Target, the ChsH2 C-terminal OB-fold domain-containing protein from Bacillales: MALRMTVYQCDECGLRQLIPQGYCSKCRSANSYRPIDLEITGTVFSFTRVHVCEERFNSEAPYLLAIIECEDGLRLMGRVQQPVEHLSIGSCVKLAEFREGTPIFRAMSCL

Starting nanobody, numbered sequentially: QVQLQESGGGLVQPGGSLRLSCAASGTISSLFYMGWYRQAPGKERELVASIYGVDYEYYAESVEGRFTISRDNVKNTLYLQMNSLKPEDTAMYYCRDEFTGSWGQGTQVTVSS

Predicted complex (target, then binder):
């Protein structure tokens, strides 16, 4: 089950963003964003392997940091939890939890 | 490239309050995943609070209930409101853009006595 989050959707063009600006970045409509609740799923758009340990992740390095492409232009960032050997661009993932403020994504079946 | 500038540190008595600010500027500034860290003398830098998106907040156990992270999306500024300060809160405080890995220069907070 994917975690639900509040994100923001432009009433004029449907673009979704995590943080609304005063103008829509796609259609330039002013003050057009409204909050919506979504289960967060998407595909890996890009990722990198992080080898330099932050103190709070010291025992978990190396780990994968990914940009996740969601519906309607929404992009999110977070860690991707196993299995590591099969993660690739286009892998289907879901937001599983926040761990100490860090969003954790997990593999899921596409569809 | 994001550039971060902290301000608002200083000397304060136990029980006092301070508000730290982190102004962000530069080519890419999302501010959608930001953190406040601190480093006390002789200790490693530790996460104090973070915010993901508008209001998905995390606090270290040692500061929960006393510190509040917030942001102003219009000003591209991150804040840390620190209340009920204790001597053990004495440290250099840094903001960080968790997406780019960029750090600010830090601001000193000293809780006297």

All structures and binding effects described here were computed, and none is an experimental finding.

## Candidate 1: F32S/Y33T

F32S/Y33T removed two aromatic rings from the binder's CDR1. Phe32 had rested against target Leu18, Ile19 and Met77, while Tyr33 covered target Met77 and Gly101 to Pro103, hydrogen-bonding to Thr102 and the Gly101 backbone.

Tighter binding was computed, and this became the template. Both new residues only grazed the target, but binder Ser30 now met target Ile19, and binder Ser50 bonded to the Glu100 backbone. Less bulk may have let the neighbours settle closer.

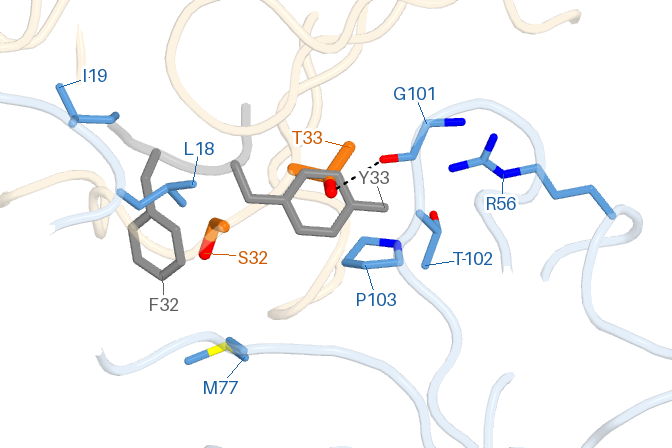
F32S/Y33T, with old side chains gray, new ones orange and target residues, including Ile19, Met77 and Thr102, blue. These views use one predicted model apiece and draw its polar contacts as dashes; the text counts only contacts that most of the models share.

## Candidate 2: L31I/G53W

L31I/G53W changed binder Leu31, which lay against target Arg75 and Met77, and CDR2's Gly53, which brushed target Leu18 and Ile19.

The variant was predicted to bind far worse and could not be placed reliably. Tryptophan may have been too large for the glycine's space, though Ile31 could have contributed.

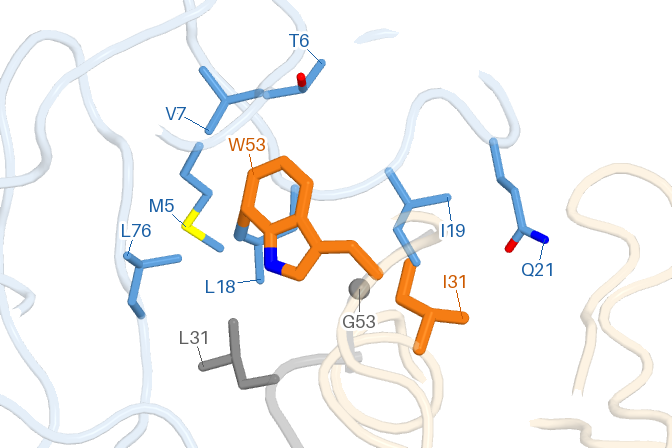
L31I/G53W near target Met5, Leu18 and Ile19.

## Candidate 3: S29N/T33Y/E57T

S29N/T33Y/E57T restored the binder's Tyr33. Thr33 had skimmed target Gly101 to Pro103, Ser29 had grazed target Met77, and Glu57 had no consistent partner.

With these mutations the modelled complex was tighter, and all were carried forward. Tyr33 regained target Met77, Thr102 and Pro103, including the Thr102 hydrogen bond, and binder Tyr58 regained Gly101, while the Ser30 and Ser50 gains lapsed. Neither Asn29 nor Thr57 held a contact, so the tyrosine seemed the likeliest contributor, although it was not tested alone.

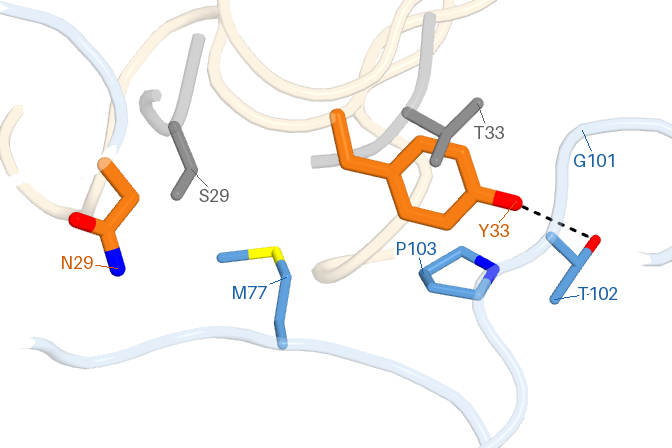
S29N/T33Y beside target Met77, Thr102 and Pro103.

## Candidate 4: G53F/V54T

G53F/V54T altered binder Gly53, at the edge of target Leu18 and Ile19, and Val54, which leaned on target Tyr8.

Computed binding was much weaker, with no dependable pose. Crowding at 53 or a polar hydroxyl against the Tyr8 ring could have been responsible.

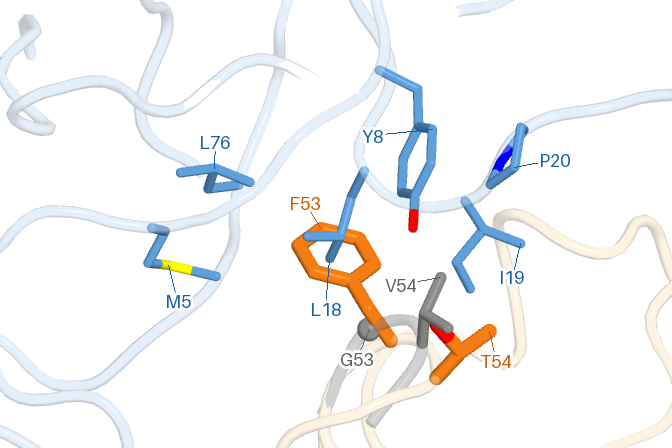
G53F/V54T laid onto the template's pose, near target Tyr8, Leu18 and Ile19.

## Candidate 5: Y33L/S50R

Y33L/S50R replaced binder Tyr33, seated on target Met77, Thr102 and Pro103, and CDR2's Ser50, which scarcely reached target Gly101.

This variant was predicted to bind better and became the template. Leu33 kept the packing against Thr102 and Pro103, Arg50 hydrogen-bonded to target Thr102 and the Glu100 backbone, and binder Phe99 gained target Gly78. The long arginine apparently took over the tyrosine's polar role, leaving leucine to supply nonpolar surface.

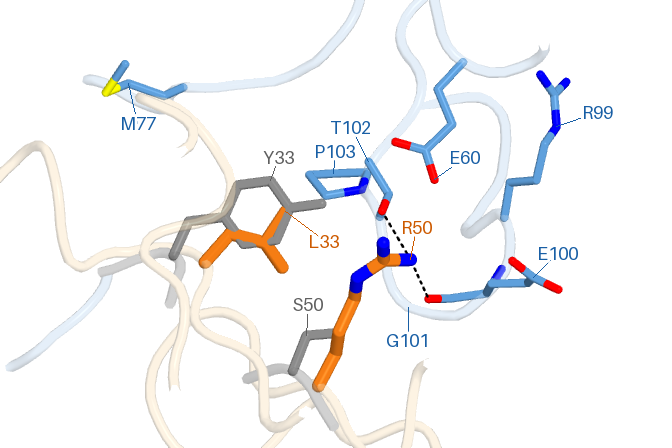
Y33L/S50R with target Glu100, Thr102 and Pro103.

## Candidate 6: L33T/G53A/V54I

L33T/G53A/V54I changed binder Leu33, on target Thr102 and Pro103, and slightly enlarged Gly53 and Val54, which faced target Leu18, Ile19 and Tyr8.

Once these were introduced, the predicted complex was far weaker and its geometry uncertain. Thr33 had been tolerated earlier, which cast suspicion on the CDR2 pair.

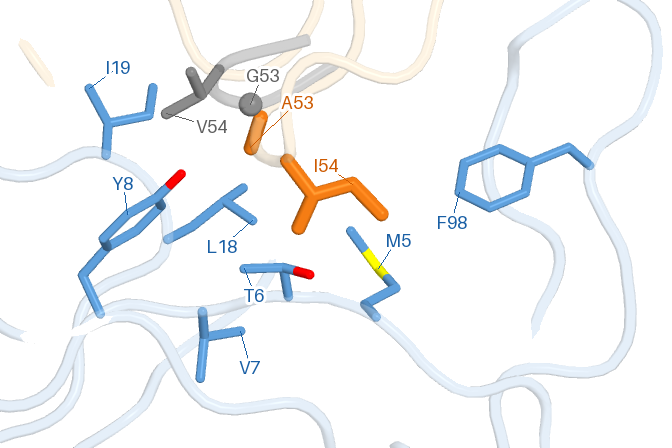
G53A/V54I overlaid on the template's pose, near target Tyr8, Leu18 and Ile19.

## Candidate 7: L33Y/G53V

L33Y/G53V again replaced binder Leu33, against target Thr102 and Pro103, and Gly53, beside target Leu18 and Ile19.

The calculation gave much weaker binding and no trustworthy placement. Tyr33 had fitted before, albeit without Arg50, so losing glycine was the likelier cause. The loop may need its small size or backbone freedom.

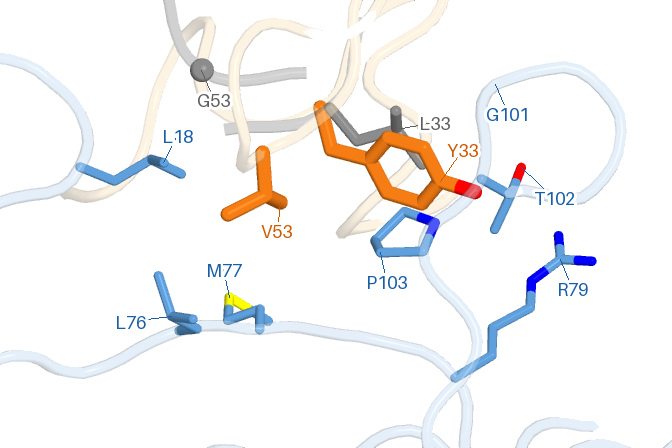
L33Y/G53V in the template's pose, with target Leu18, Met77 and Thr102.

## Candidate 8: S32K/Y56F

S32K/Y56F changed binder Ser32, loosely adjoining target Leu18, Ile19 and Met77, and Tyr56, which lay on target Met5 and Phe98 and hydrogen-bonded to the Thr6 backbone.

The variant was expected to bind far worse. Phe56 kept the ring contacts but lost the bond, and Lys32 only brushed target Ile19, Arg75 and Met77. The missing hydroxyl, a positive charge near Arg75, or both could explain the drop.

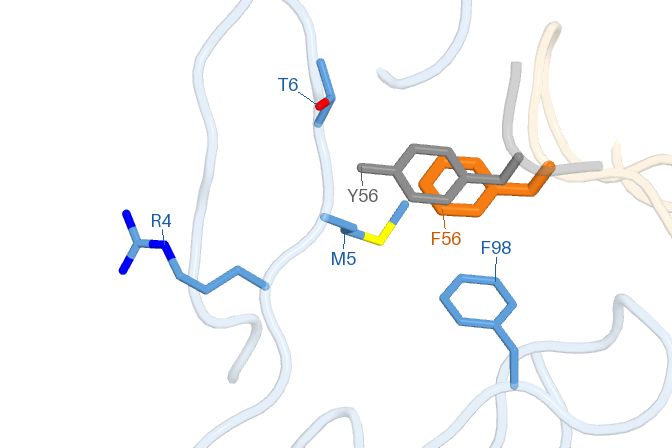
Y56F beside target Met5, Thr6 and Phe98.

## Candidate 9: Y52N/Y58R

Y52N/Y58R removed two CDR2 tyrosines. Binder Tyr52 had nestled among target Met5, Leu18, Phe98 and Pro103, bonding to the Met77 backbone, while Tyr58 covered target Glu100 and Gly101.

With this pair the modelled complex was far weaker and lacked a reliable pose. Asparagine was probably too short and polar for that hydrophobic site, though Arg58's share remained unknown.

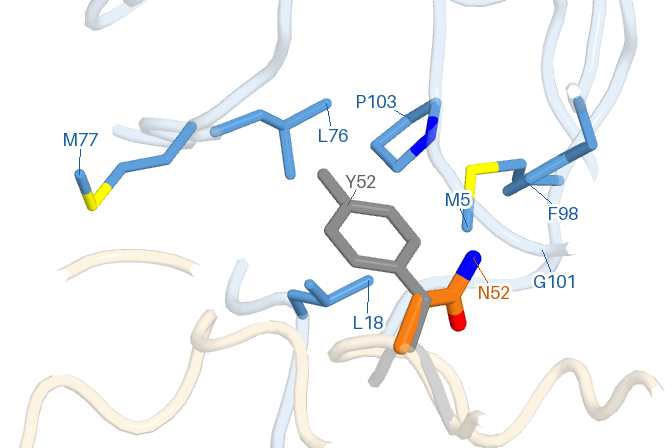
Y52N laid onto the template's pose, among target Met5, Met77 and Phe98.

## Candidate 10: Y58R/F99L

Y58R/F99L replaced binder Tyr58, over target Glu100 and Gly101, and CDR3's Phe99, which spanned target Leu65, Met77, Gly78 and Pro103.

Computed binding fell sharply, and no convincing arrangement emerged. Flat rings may suit these glycine-containing surfaces, and placing a positive charge near Glu100 evidently did not compensate.

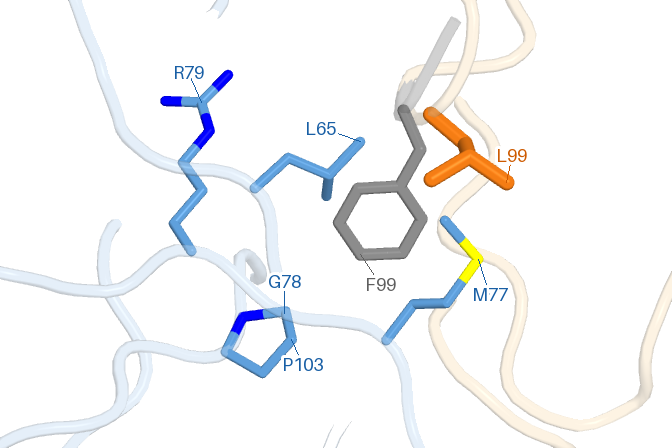
F99L in the template's pose, facing target Leu65, Met77 and Gly78.

## Candidate 11: R50F/Y56Q/F99L

R50F/Y56Q/F99L changed binder Arg50, bonded to target Glu100 and Thr102; Tyr56, at target Met5, Thr6 and Phe98; and Phe99, on the patch around target Met77.

The variant was predicted to bind much worse, with its position unresolved. Phenylalanine cannot supply arginine's hydrogen bonds, but either lost ring could also have mattered.

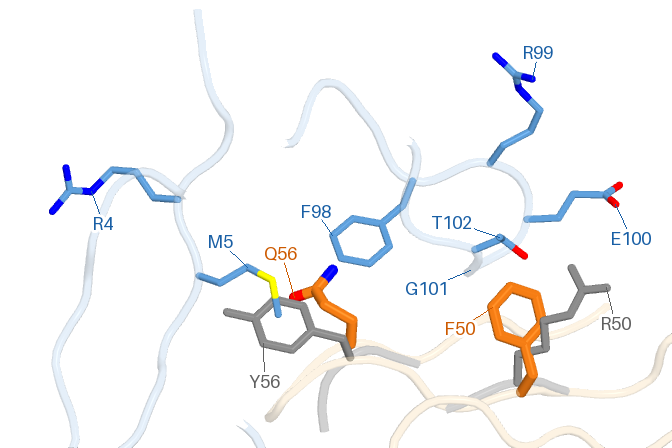
R50F/Y56Q overlaid on the template's pose, with target Met5, Phe98 and Glu100.

## Candidate 12: Y58K/E98D

Y58K/E98D altered binder Tyr58, on target Glu100 and Gly101, and binder Glu98, which just reached target Tyr63.

These mutations left the predicted complex far weaker, without a credible pose. Since the glutamate's contact was marginal, losing the Tyr58 ring seemed the more plausible cause.

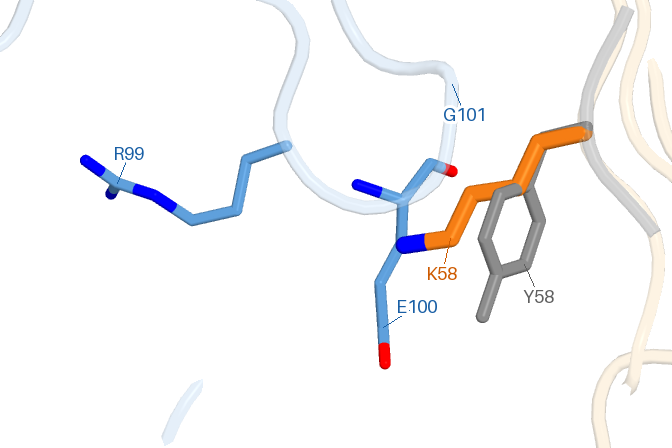
Y58K in the template's pose, beside target Arg99, Glu100 and Gly101.

## Candidate 13: L33I/Y52F

L33I/Y52F reshaped binder Leu33, on target Thr102 and Pro103, and removed the hydroxyl from Tyr52, which bonded to the target's Met77 backbone.

Weaker binding was computed. Phe52 retained the hydrophobic contacts without the bond, Ile33 traded target Thr102 for Met77, and binder Phe99 lost Gly78. The hydroxyl probably mattered, although the repacking could also have cost something.

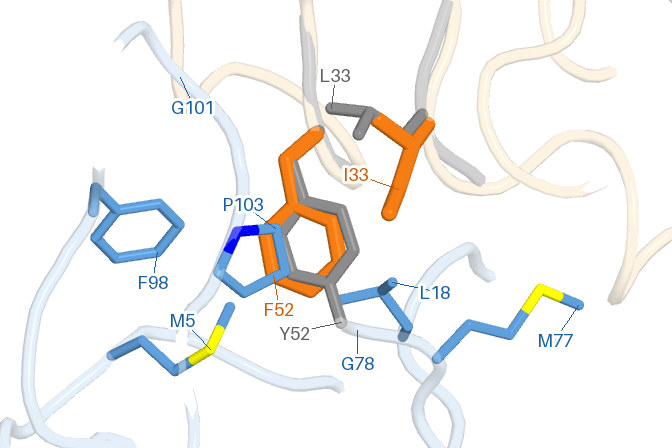
L33I/Y52F with target Met77, Gly78 and Pro103.

## Candidate 14: L33V/Y52T/G53R

L33V/Y52T/G53R shortened binder Leu33, on target Thr102 and Pro103, and Tyr52, in the site lined by target Met5 and Phe98, while enlarging Gly53 beside target Leu18.

The variant was modelled as binding far worse, and its orientation was uncertain. It plausibly emptied one site while crowding the next.

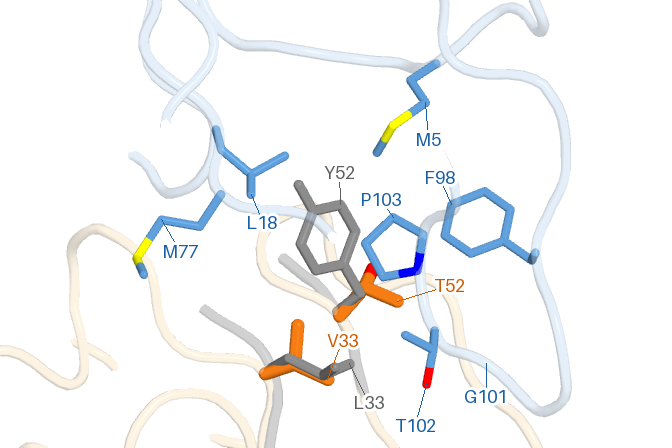
L33V/Y52T laid onto the template's pose, near target Met5, Phe98 and Pro103.

## Candidate 15: Y52I/Y56Q

Y52I/Y56Q replaced the binder tyrosines that shared target Met5 and Phe98 and bonded to the Met77 and Thr6 backbones.

With both gone, the predicted complex was much weaker. Ile52 still met Met5, Leu18 and Pro103, Gln56 kept only Phe98, and binder Arg71 gained target Ile19. Both backbone bonds vanished, suggesting that partial packing was no substitute.

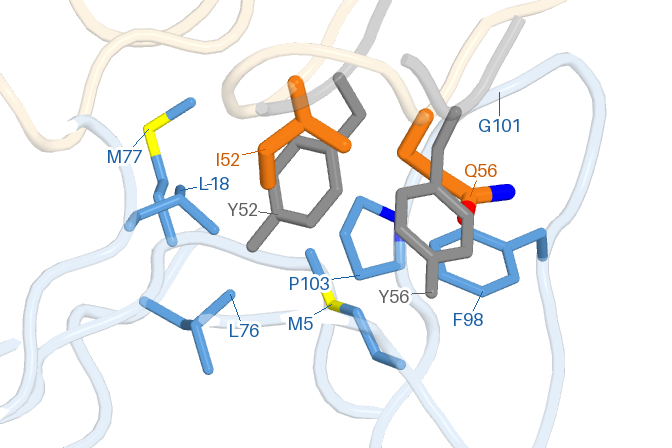
Y52I/Y56Q among target Met5, Leu18 and Phe98.

## Candidate 16: N29W/Y52M/Y58K

N29W/Y52M/Y58K changed binder Asn29, glancing off target Met77; Tyr52, among target Met5, Leu18, Phe98 and Pro103; and Tyr58, over target Glu100 and Gly101.

Computed binding was far weaker, with no pose firm enough to interpret. Losing both tyrosines was a likely cause, though Trp29 could not be excluded.

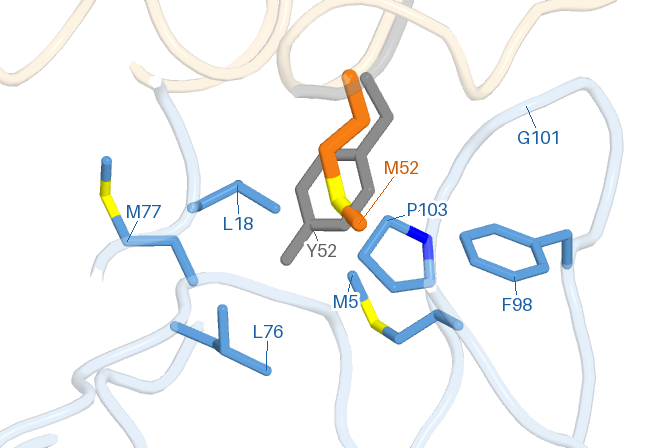
Y52M with target Met5, Met77 and Phe98.

## What the target wants

The best design was candidate 5, carrying S29N/F32S/Y33L/S50R/E57T, with a confidently modelled interface and far better predicted binding than the start: QVQLQESGGGLVQPGGSLRLSCAASGTINSLSLMGWYRQAPGKERELVARIYGVDYTYYAESVEGRFTISRDNVKNTLYLQMNSLKPEDTAMYYCRDEFTGSWGQGTQVTVSS

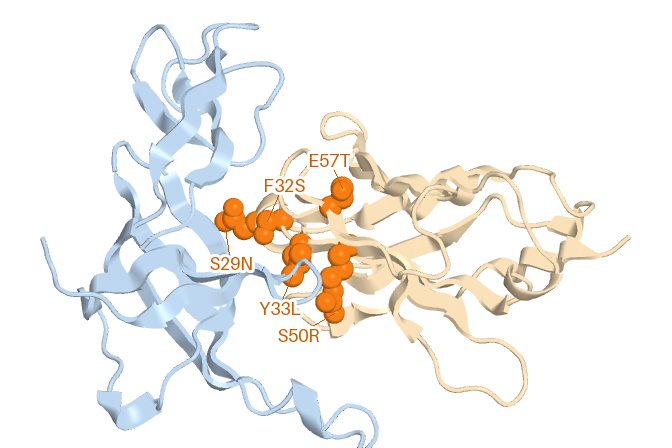
The final complex, with the target pale blue, the binder pale orange and mutated side chains as orange spheres.

The predictions favored an interface led by CDR2. Binder Tyr52 and Tyr56 combined rings against target Met5 and Phe98 with hydrogen bonds to its backbone. Arg50, paired with Leu33, supplied hydrogen bonds and packing along target Glu100 to Pro103. Aromatic Tyr58 and Phe99, nonpolar Val54 on target Tyr8, and framework Asn73 on target Ile19 completed the surface, and every improved design had a small serine at 32.

The predictions disfavored every candidate that replaced binder Gly53, Tyr52, Tyr56, Tyr58 or Phe99, even conservatively. None was mutated alone, so their individual importance is inferred, but the pattern favored keeping the glycine, the rings and the backbone-binding hydroxyls.